# Designing a minibinder for a MerR family regulator

The target is a MerR family transcriptional regulator from Alphaproteobacteria.

Target sequence: MRIGELARETGISISRIRFYEARELLPQAPRTANGYRSYGAEAANALRFVDRAQRLGFSLAEIKGAIPAPNGSTPSLSAIVAALRQKDEEIDRLIQDATAKKQAIAALLEELRCAT

Starting binder: MSEREREDREKGRRGARLLAIYAHGSKAEDQVKAIVRRYFNGEISGDEASEEAHELLSNPFESPLADYLGDAVYYLPKEEVRRVYEEALKEVQ

Co-folded model of the target and the binder:
């Protein structure tokens, strides 16, 4: 399928697909005789994985380490689960830090109100 | 123009409008304005502007802005991007 069809099928913008290609995050799509890149099901699956991971807050470097290498190596399920658990813990810490800051602001506002 | 071409241009116009609306007042506002200004001034191409946006606006809260910019520059000529973007800015200011 062509890039326009890939974008419609996945709901991912053409510019984002091109960006992921430029960062070598997708399988290389061969060009047809007409000069268009031809995308298969493997490209659509890789695209959905990369986009989903980025939306969860994984960096492009983290995602690149988790995709199949050009030689066909695939990360194990246990490695993927470990990365997700670590990301979950990172988000928990961000929530805790944000909560602490809101509490500190609230305390300062109360202090200022009492001083007037 | 064909129905497909009409739909593509409308997608580009929607991108330009949403870029202006959702960047306004956001933490990304200054970054978006800088990229767009360089694109309008001919300092960078549409492809360069799109690539910069995807690189710089990569967190989940800002990444839709890169998609909006990408649609705008992919489907529209520069002067139409400028017209639609600037008109939408007037509506939110």
């Amino acid at each position: 399928m062509r890039i326009g069809e890939l974008a419609r099928e996945t709901g991912i913008s053409i510019s984002r697909i091109r960006f992921y290609e430029a960062r070598e995050l997708l399988p290389q799509a061969p060009r047809t005789a007409n000069g268009y890149r031809s995308y298969g099901a493997e490209a659509a699956n890789a695209l959905r994985f990369v986009d989903r991971a980025q939306r969860l807050g994984f960096s492009l470097a983290e995602i690149k380490g988790a995709i199949p290498a050009p030689n066909g190596s695939t990360p194990s399920l246990s490695a993927i689960v470990a990365a997700l658990r670590q990301k979950d813990e990172e988000i928990d810490r961000l929530i805790q830090d944000a909560t602490a800051k809101k509490q500190a602001i609230a305390a300062l506002l109360e202090e200022l109100r009492c001083a007037t | 123009m064909s129905e497909r071409e009409r739909e593509d241009r409308e997608k580009g116009r929607r991108g330009a409008r949403l870029l202006a609306i959702y960047a306004h007042g956001s933490k990304a506002e200054d970054q978006v304005k800088a990229i767009v200004r360089r694109y309008f001034n001919g300092e960078i191409s549409g492809d360069e502007a799109s690539e910069e946006a995807h690189e710089l606006l990569s967190n989940p809260f800002e990444s839709p802005l890169a998609d909006y910019l990408g649609d705008a520059v992919y489907y529209l000529p520069k002067e139409e991007v400028r017209r639609v973007y600037e008109e939408a800015l007037k509506e939110v200011q």

All structures and binding outcomes here come from computed models of the complex, not from measurements.

## Helices 3 and 4 and the loop between them

Is the p.Glu51Gln/p.Asp71His mutant predicted to retain less affinity than the starting design? Yes, it retains less, so the starting design stays. On binder helix 3, Glu51 forms a salt bridge with target Arg23, whereas neutral Gln51 rests against target Phe19. On helix 4, His71 settles against target Ser13, and binder Asp67 loses its packing there. The missing charge pair is a plausible cause, though neither substitution is tested alone.

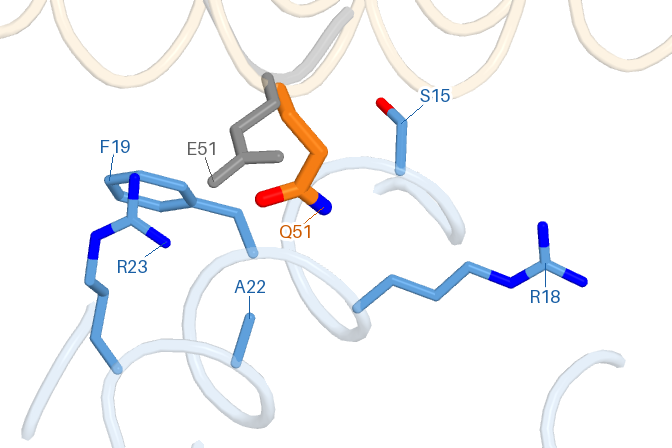
The p.Glu51Gln site, with the old side chain gray, the new one orange, and target residues including Phe19 and Arg23 blue. Only one of the repeated predictions is pictured each time, with dashes for its possible hydrogen bonds; the text follows the consensus of the predictions, so the two can differ.

What does p.Pro60Leu/p.Gly70Thr do to predicted binding? It impairs binding severely and is discarded. The binder's loop residue Pro60 lies against target Arg55, and its Gly70, in helix 4, grazes target Ser15. The mutant cannot be placed reliably on the target, so a loosened loop or crowding near that serine is only a guess.

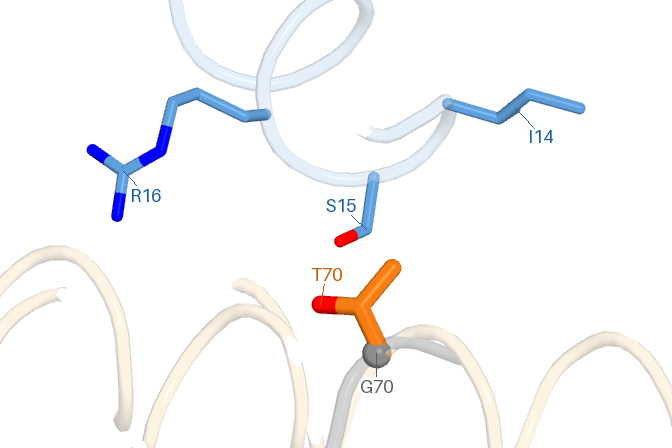
The p.Gly70Thr substitution, overlaid on the earlier pose, near target Ile14, Ser15 and Arg16.

Does the p.Asp67Thr/p.Tyr75Glu mutant gain or lose modelled affinity? It loses a great deal and is dropped. Binder Asp67 hydrogen-bonds to target Ser13 and pairs with target Arg16, while binder Tyr75 only brushes target Ile14. No dependable complex emerges, but losing the well-connected aspartate seems the likelier cause.

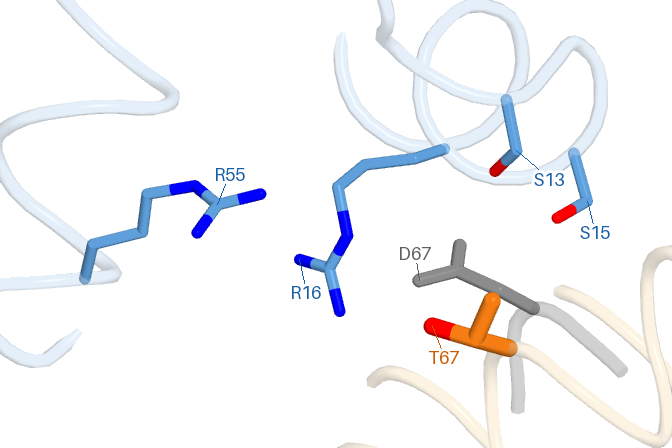
The p.Asp67Thr site with target Ser13, Ser15, Arg16 and Arg55.

Would p.Asp71Thr make the binder better? Probably not; predicted binding looks unchanged, and Asp71 stays. Either side chain only skims target Ser13, with threonine also nearing target Ser15. Elsewhere, binder Tyr74 gains contact with target Arg18, while binder His54 loses its hydrogen bond to the target's Arg16 backbone, changes that may offset each other.

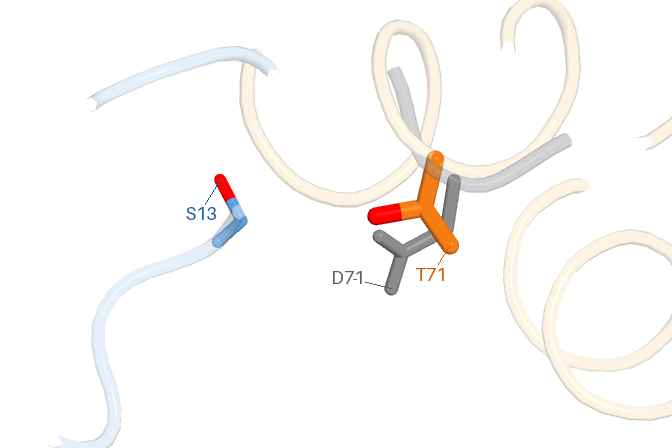
The p.Asp71Thr site beside target Ser13.

With p.Glu51Asp/p.Tyr74Glu, would the binder be expected to hold the target more firmly? Yes, more firmly, and this becomes the best design so far. The binder's shorter Asp51 keeps the salt bridge to target Arg23. In helix 4, Glu74 leans on target Ile14 as tyrosine does, but adds a salt bridge to target Arg18. Binder Pro60 also reaches target Gly57. An extra acid plausibly suits this arginine-rich surface, although the gain belongs to both substitutions together.

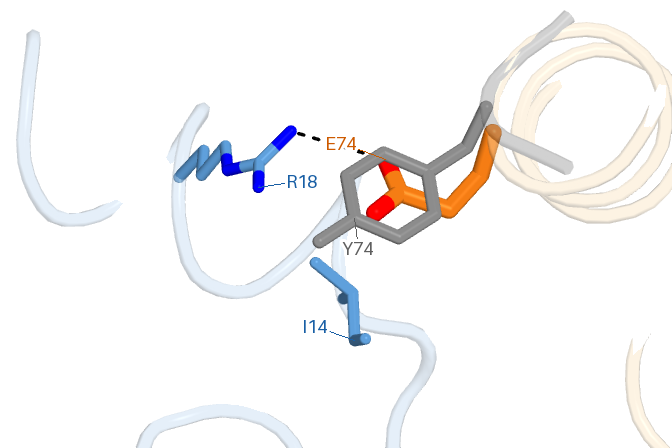
The p.Tyr74Glu site with target Ile14 and Arg18.

## The loop and its flanking helices

Does the p.Ser58Tyr/p.Asp71Thr mutant retain less predicted affinity than the best design so far? Yes, far less, and it is set aside. Ser58, in the binder's loop, scarcely reaches target Gln54. Because p.Asp71Thr alone makes little difference in the starting design, suspicion falls on the tyrosine, but there is no trustworthy complex to show why.

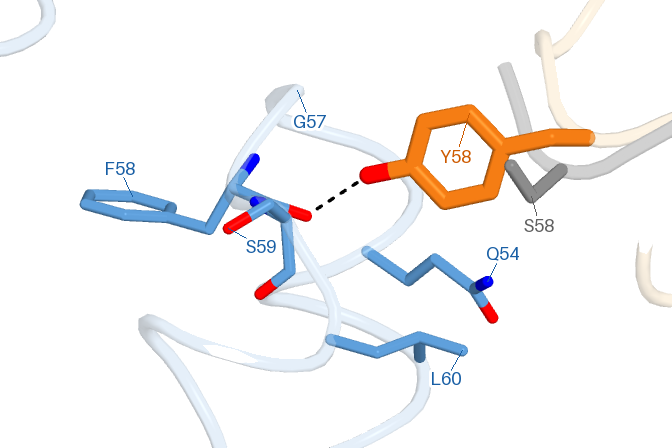
The p.Ser58Tyr site near target Gln54, Ser59 and Leu60.

How does p.His54Met/p.Ser63Asn affect computed binding? It weakens binding greatly, so neither substitution is kept. Binder His54, in helix 3, nestles against target Ser15, Arg16 and Phe19, hydrogen-bonding to the serine and to the arginine's backbone. Binder Ser63, in helix 4, has a backbone hydrogen bond with that same arginine. The mutant's placement is uncertain, but methionine's inability to reproduce histidine's polar bonds may contribute.

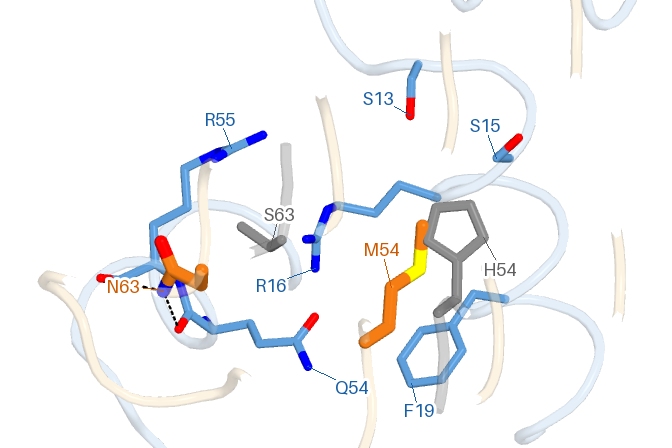
The p.His54Met/p.Ser63Asn sites with target Ser15, Arg16, Phe19 and Gln54.

Is affinity predicted to rise or fall with p.Ser58Phe? It rises, making this the best design so far. Where serine hardly meets the target, the phenyl ring fits against target Phe19, Tyr20, Gln54, Ser59, Leu60 and Ile63. Binder Glu55 also gains contact with target Phe19, and binder Ser63 a hydrogen bond to target Gln54. Covering this largely hydrophobic patch probably explains the gain. Tyrosine may differ because its hydroxyl is costly to bury there.

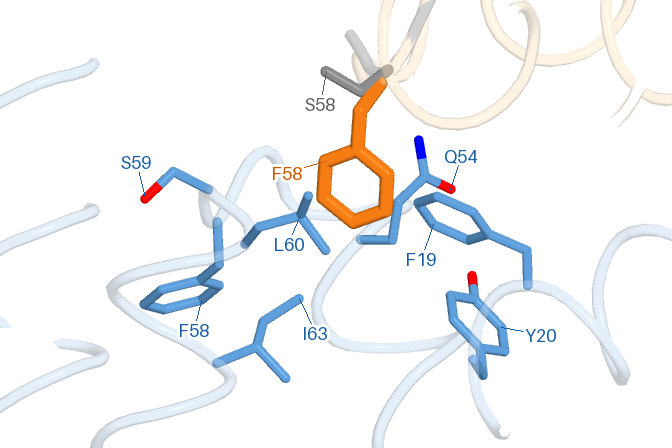
The p.Ser58Phe site among target Phe19, Tyr20, Gln54, Leu60 and Ile63.

Would p.Asp51Glu/p.Gly70Pro improve the binder? Probably not; it looks far worse in the prediction and is rejected. No convincing bound arrangement is found. Both acids at binder position 51 can pair with target Arg23, so the stronger suspect is proline, which could distort helix 4 as it passes target Ser15.

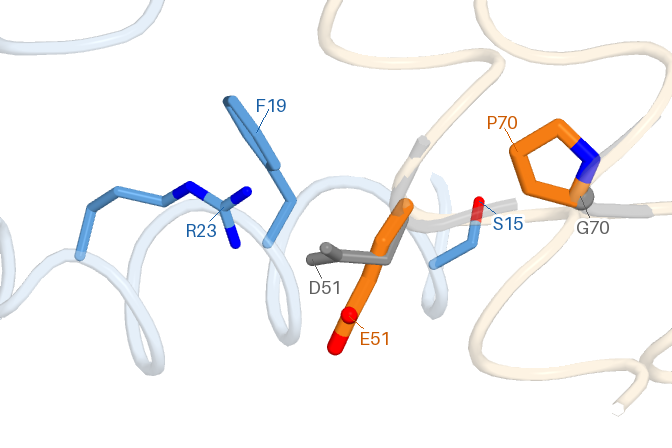
The p.Asp51Glu/p.Gly70Pro substitutions, overlaid on the earlier pose, with target Ser15, Phe19 and Arg23.

If it carried p.Asp51Ser/p.Asn59Leu, would the modelled binder grip more firmly? No, about as firmly as before, and the pair is not adopted. Binder Ser51 gives up the salt bridge to target Arg23, and Leu59 in the loop lacks Asn59's backbone hydrogen bond with target Gln54. Neither contact appears essential here, perhaps because binder Glu55 also pairs with that arginine.

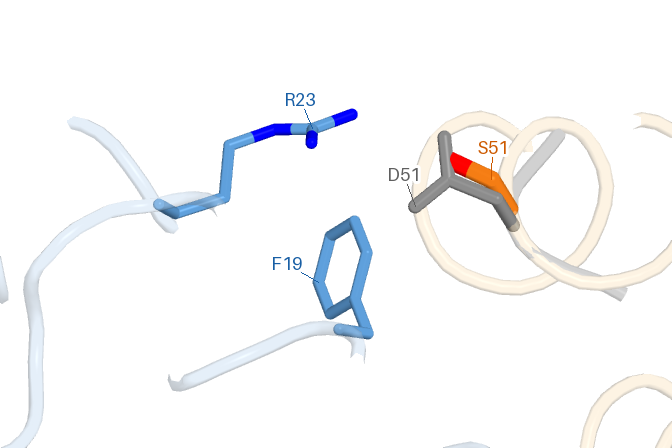
The p.Asp51Ser site with target Phe19 and Arg23.

## Helix 1 and the helix-loop-helix face

Is the p.Arg4Glu/p.Ser63Asn mutant expected to keep less affinity than the best design so far? Yes, it keeps less and goes no further. Replacing Arg4 in binder helix 1 removes a positive charge near target Arg8. However, binder Asn63 has no stable target contact, forfeiting serine's hydrogen bonds with target Arg16 and Gln54. Binder Phe58 also loses touch with target Ile63, and binder Pro60 with target Gly57, suggesting that the loop shifts.

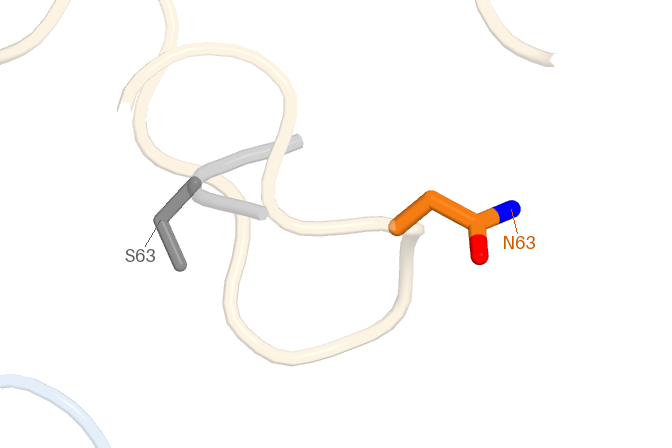
The p.Ser63Asn site, with the old binder overlaid on the new pose and no target residue near enough to draw.

What effect does p.Asp71Phe have on predicted binding? It impairs binding sharply and is discarded. Binder Asp71 makes only glancing contact with target Ser13, so lost contacts do not explain the result. The mutant has no reliable docking position; possibly a bulky ring cannot fit where aspartate or threonine can.

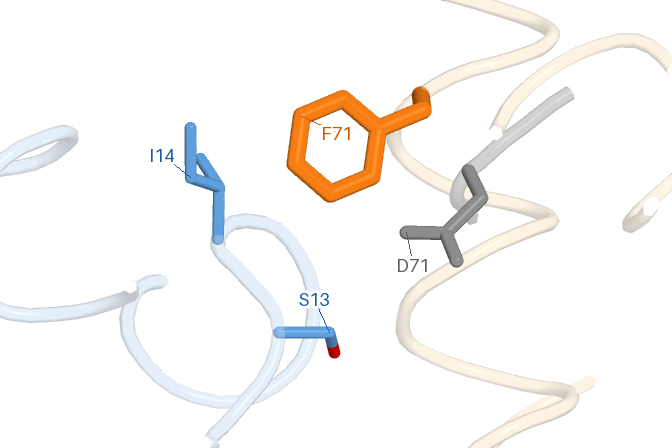
The p.Asp71Phe substitution, overlaid on the earlier pose, beside target Ser13 and Ile14.

Does the p.Asp51Glu/p.Phe58Ser mutant gain or lose computed affinity? It loses affinity, so neither reversion is kept. Binder Glu51 still pairs with target Arg23, but Ser58 in the loop leaves the hydrophobic patch, and binder Ser63 loses its bond to target Gln54. This supports the value of the phenyl ring.

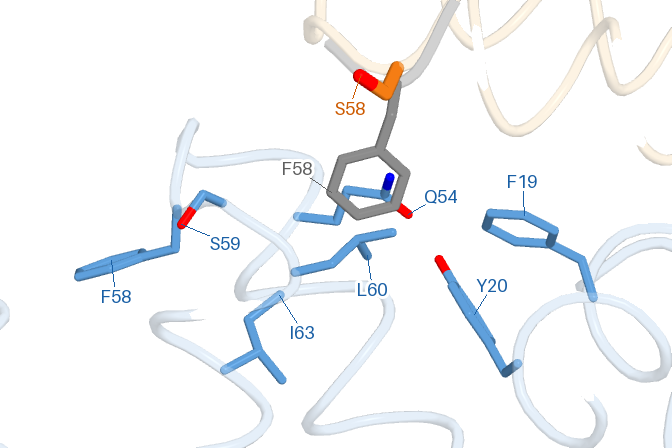
The p.Phe58Ser site facing target Phe19, Tyr20, Gln54, Leu60 and Ile63.

Would p.Asp67Glu give a better binder? Probably not; predicted binding looks far worse, and Asp67 stays. The charge is preserved, yet no credible complex results. The links from helix 4 to target Ser13 and Arg16 seem to need aspartate's short reach, which one extra methylene may overshoot.

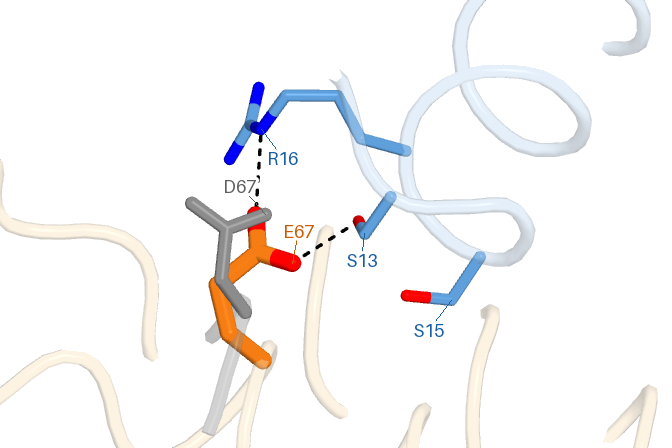
The p.Asp67Glu site with target Ser13, Ser15 and Arg16.

Given p.Glu55Gly/p.Asp67His, would the binder be predicted to hold on more firmly? No, much less firmly, and the pair is dropped. It removes the acids that pair with target Arg23 and Arg16, and glycine may also destabilize binder helix 3. With the bound arrangement unresolved and both substitutions made together, their effects cannot be separated.

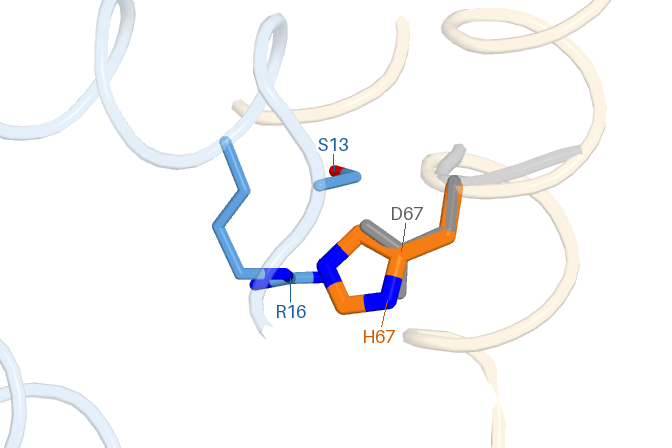
The p.Asp67His substitution, overlaid on the earlier pose, with target Ser13 and Arg16.

Does the p.Arg4Gln/p.Glu55Val mutant retain less modelled affinity than the best design so far? Yes, much less, and it is rejected. Binder Arg4 offers only a like charge near target Arg8, whereas binder Glu55 touches target Phe19 and pairs with target Arg23. No firm placement emerges, but valine, uncharged and a poor helix former, is the likelier liability.

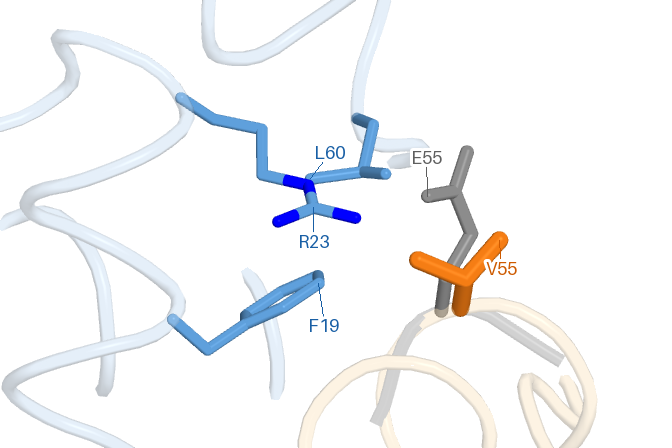
The p.Glu55Val substitution, overlaid on the earlier pose, near target Phe19, Arg23 and Leu60.

What does p.Arg4Glu alone do to predicted binding? It leaves binding essentially unchanged and is not adopted. Binder Glu4 removes the like-charge pairing with target Arg8 but forms no lasting contact. This points to p.Ser63Asn as the probable cause of the loss with p.Arg4Glu/p.Ser63Asn.

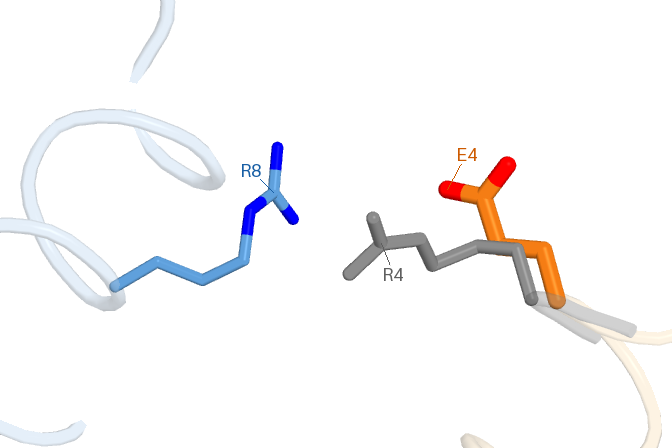
The p.Arg4Glu site with target Arg8.

## The whole interface

The best design overall carries p.Glu51Asp/p.Ser58Phe/p.Tyr74Glu. It is predicted to bind far better than the starting design, with moderate confidence in the modelled interface.

Final binder: MSEREREDREKGRRGARLLAIYAHGSKAEDQVKAIVRRYFNGEISGDEASDEAHELLFNPFESPLADYLGDAVEYLPKEEVRRVYEEALKEVQ

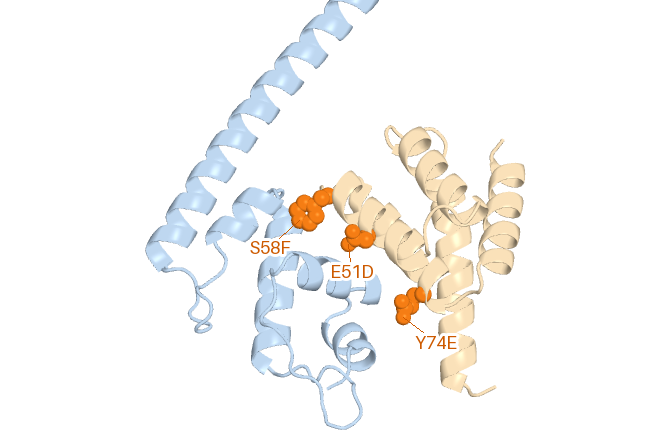
The final complex, with the target pale blue, the binder pale orange, and side chains that differ from the start as orange spheres.

The predictions favor a binder that combines a hydrophobic anchor with acids facing the target's arginines. The anchor is binder Phe58, set against target Phe19, Tyr20, Leu60 and Ile63. Among the binder's acids, Asp67 meets target Arg16, Glu55 and the more dispensable Asp51 meet target Arg23, and Glu74 and the untested Asp47 meet target Arg18. The models also favor keeping the binder's hydrogen-bonding His54 and Ser63, its rigid Pro60 and its tiny Gly70, although that evidence comes from paired substitutions.

They disfavor lengthening binder Asp67 to glutamate or putting phenylalanine at position 71 and, less certainly, placing tyrosine at 58 or removing the acid at 55. Reversing the charge at binder position 4 brings no predicted benefit.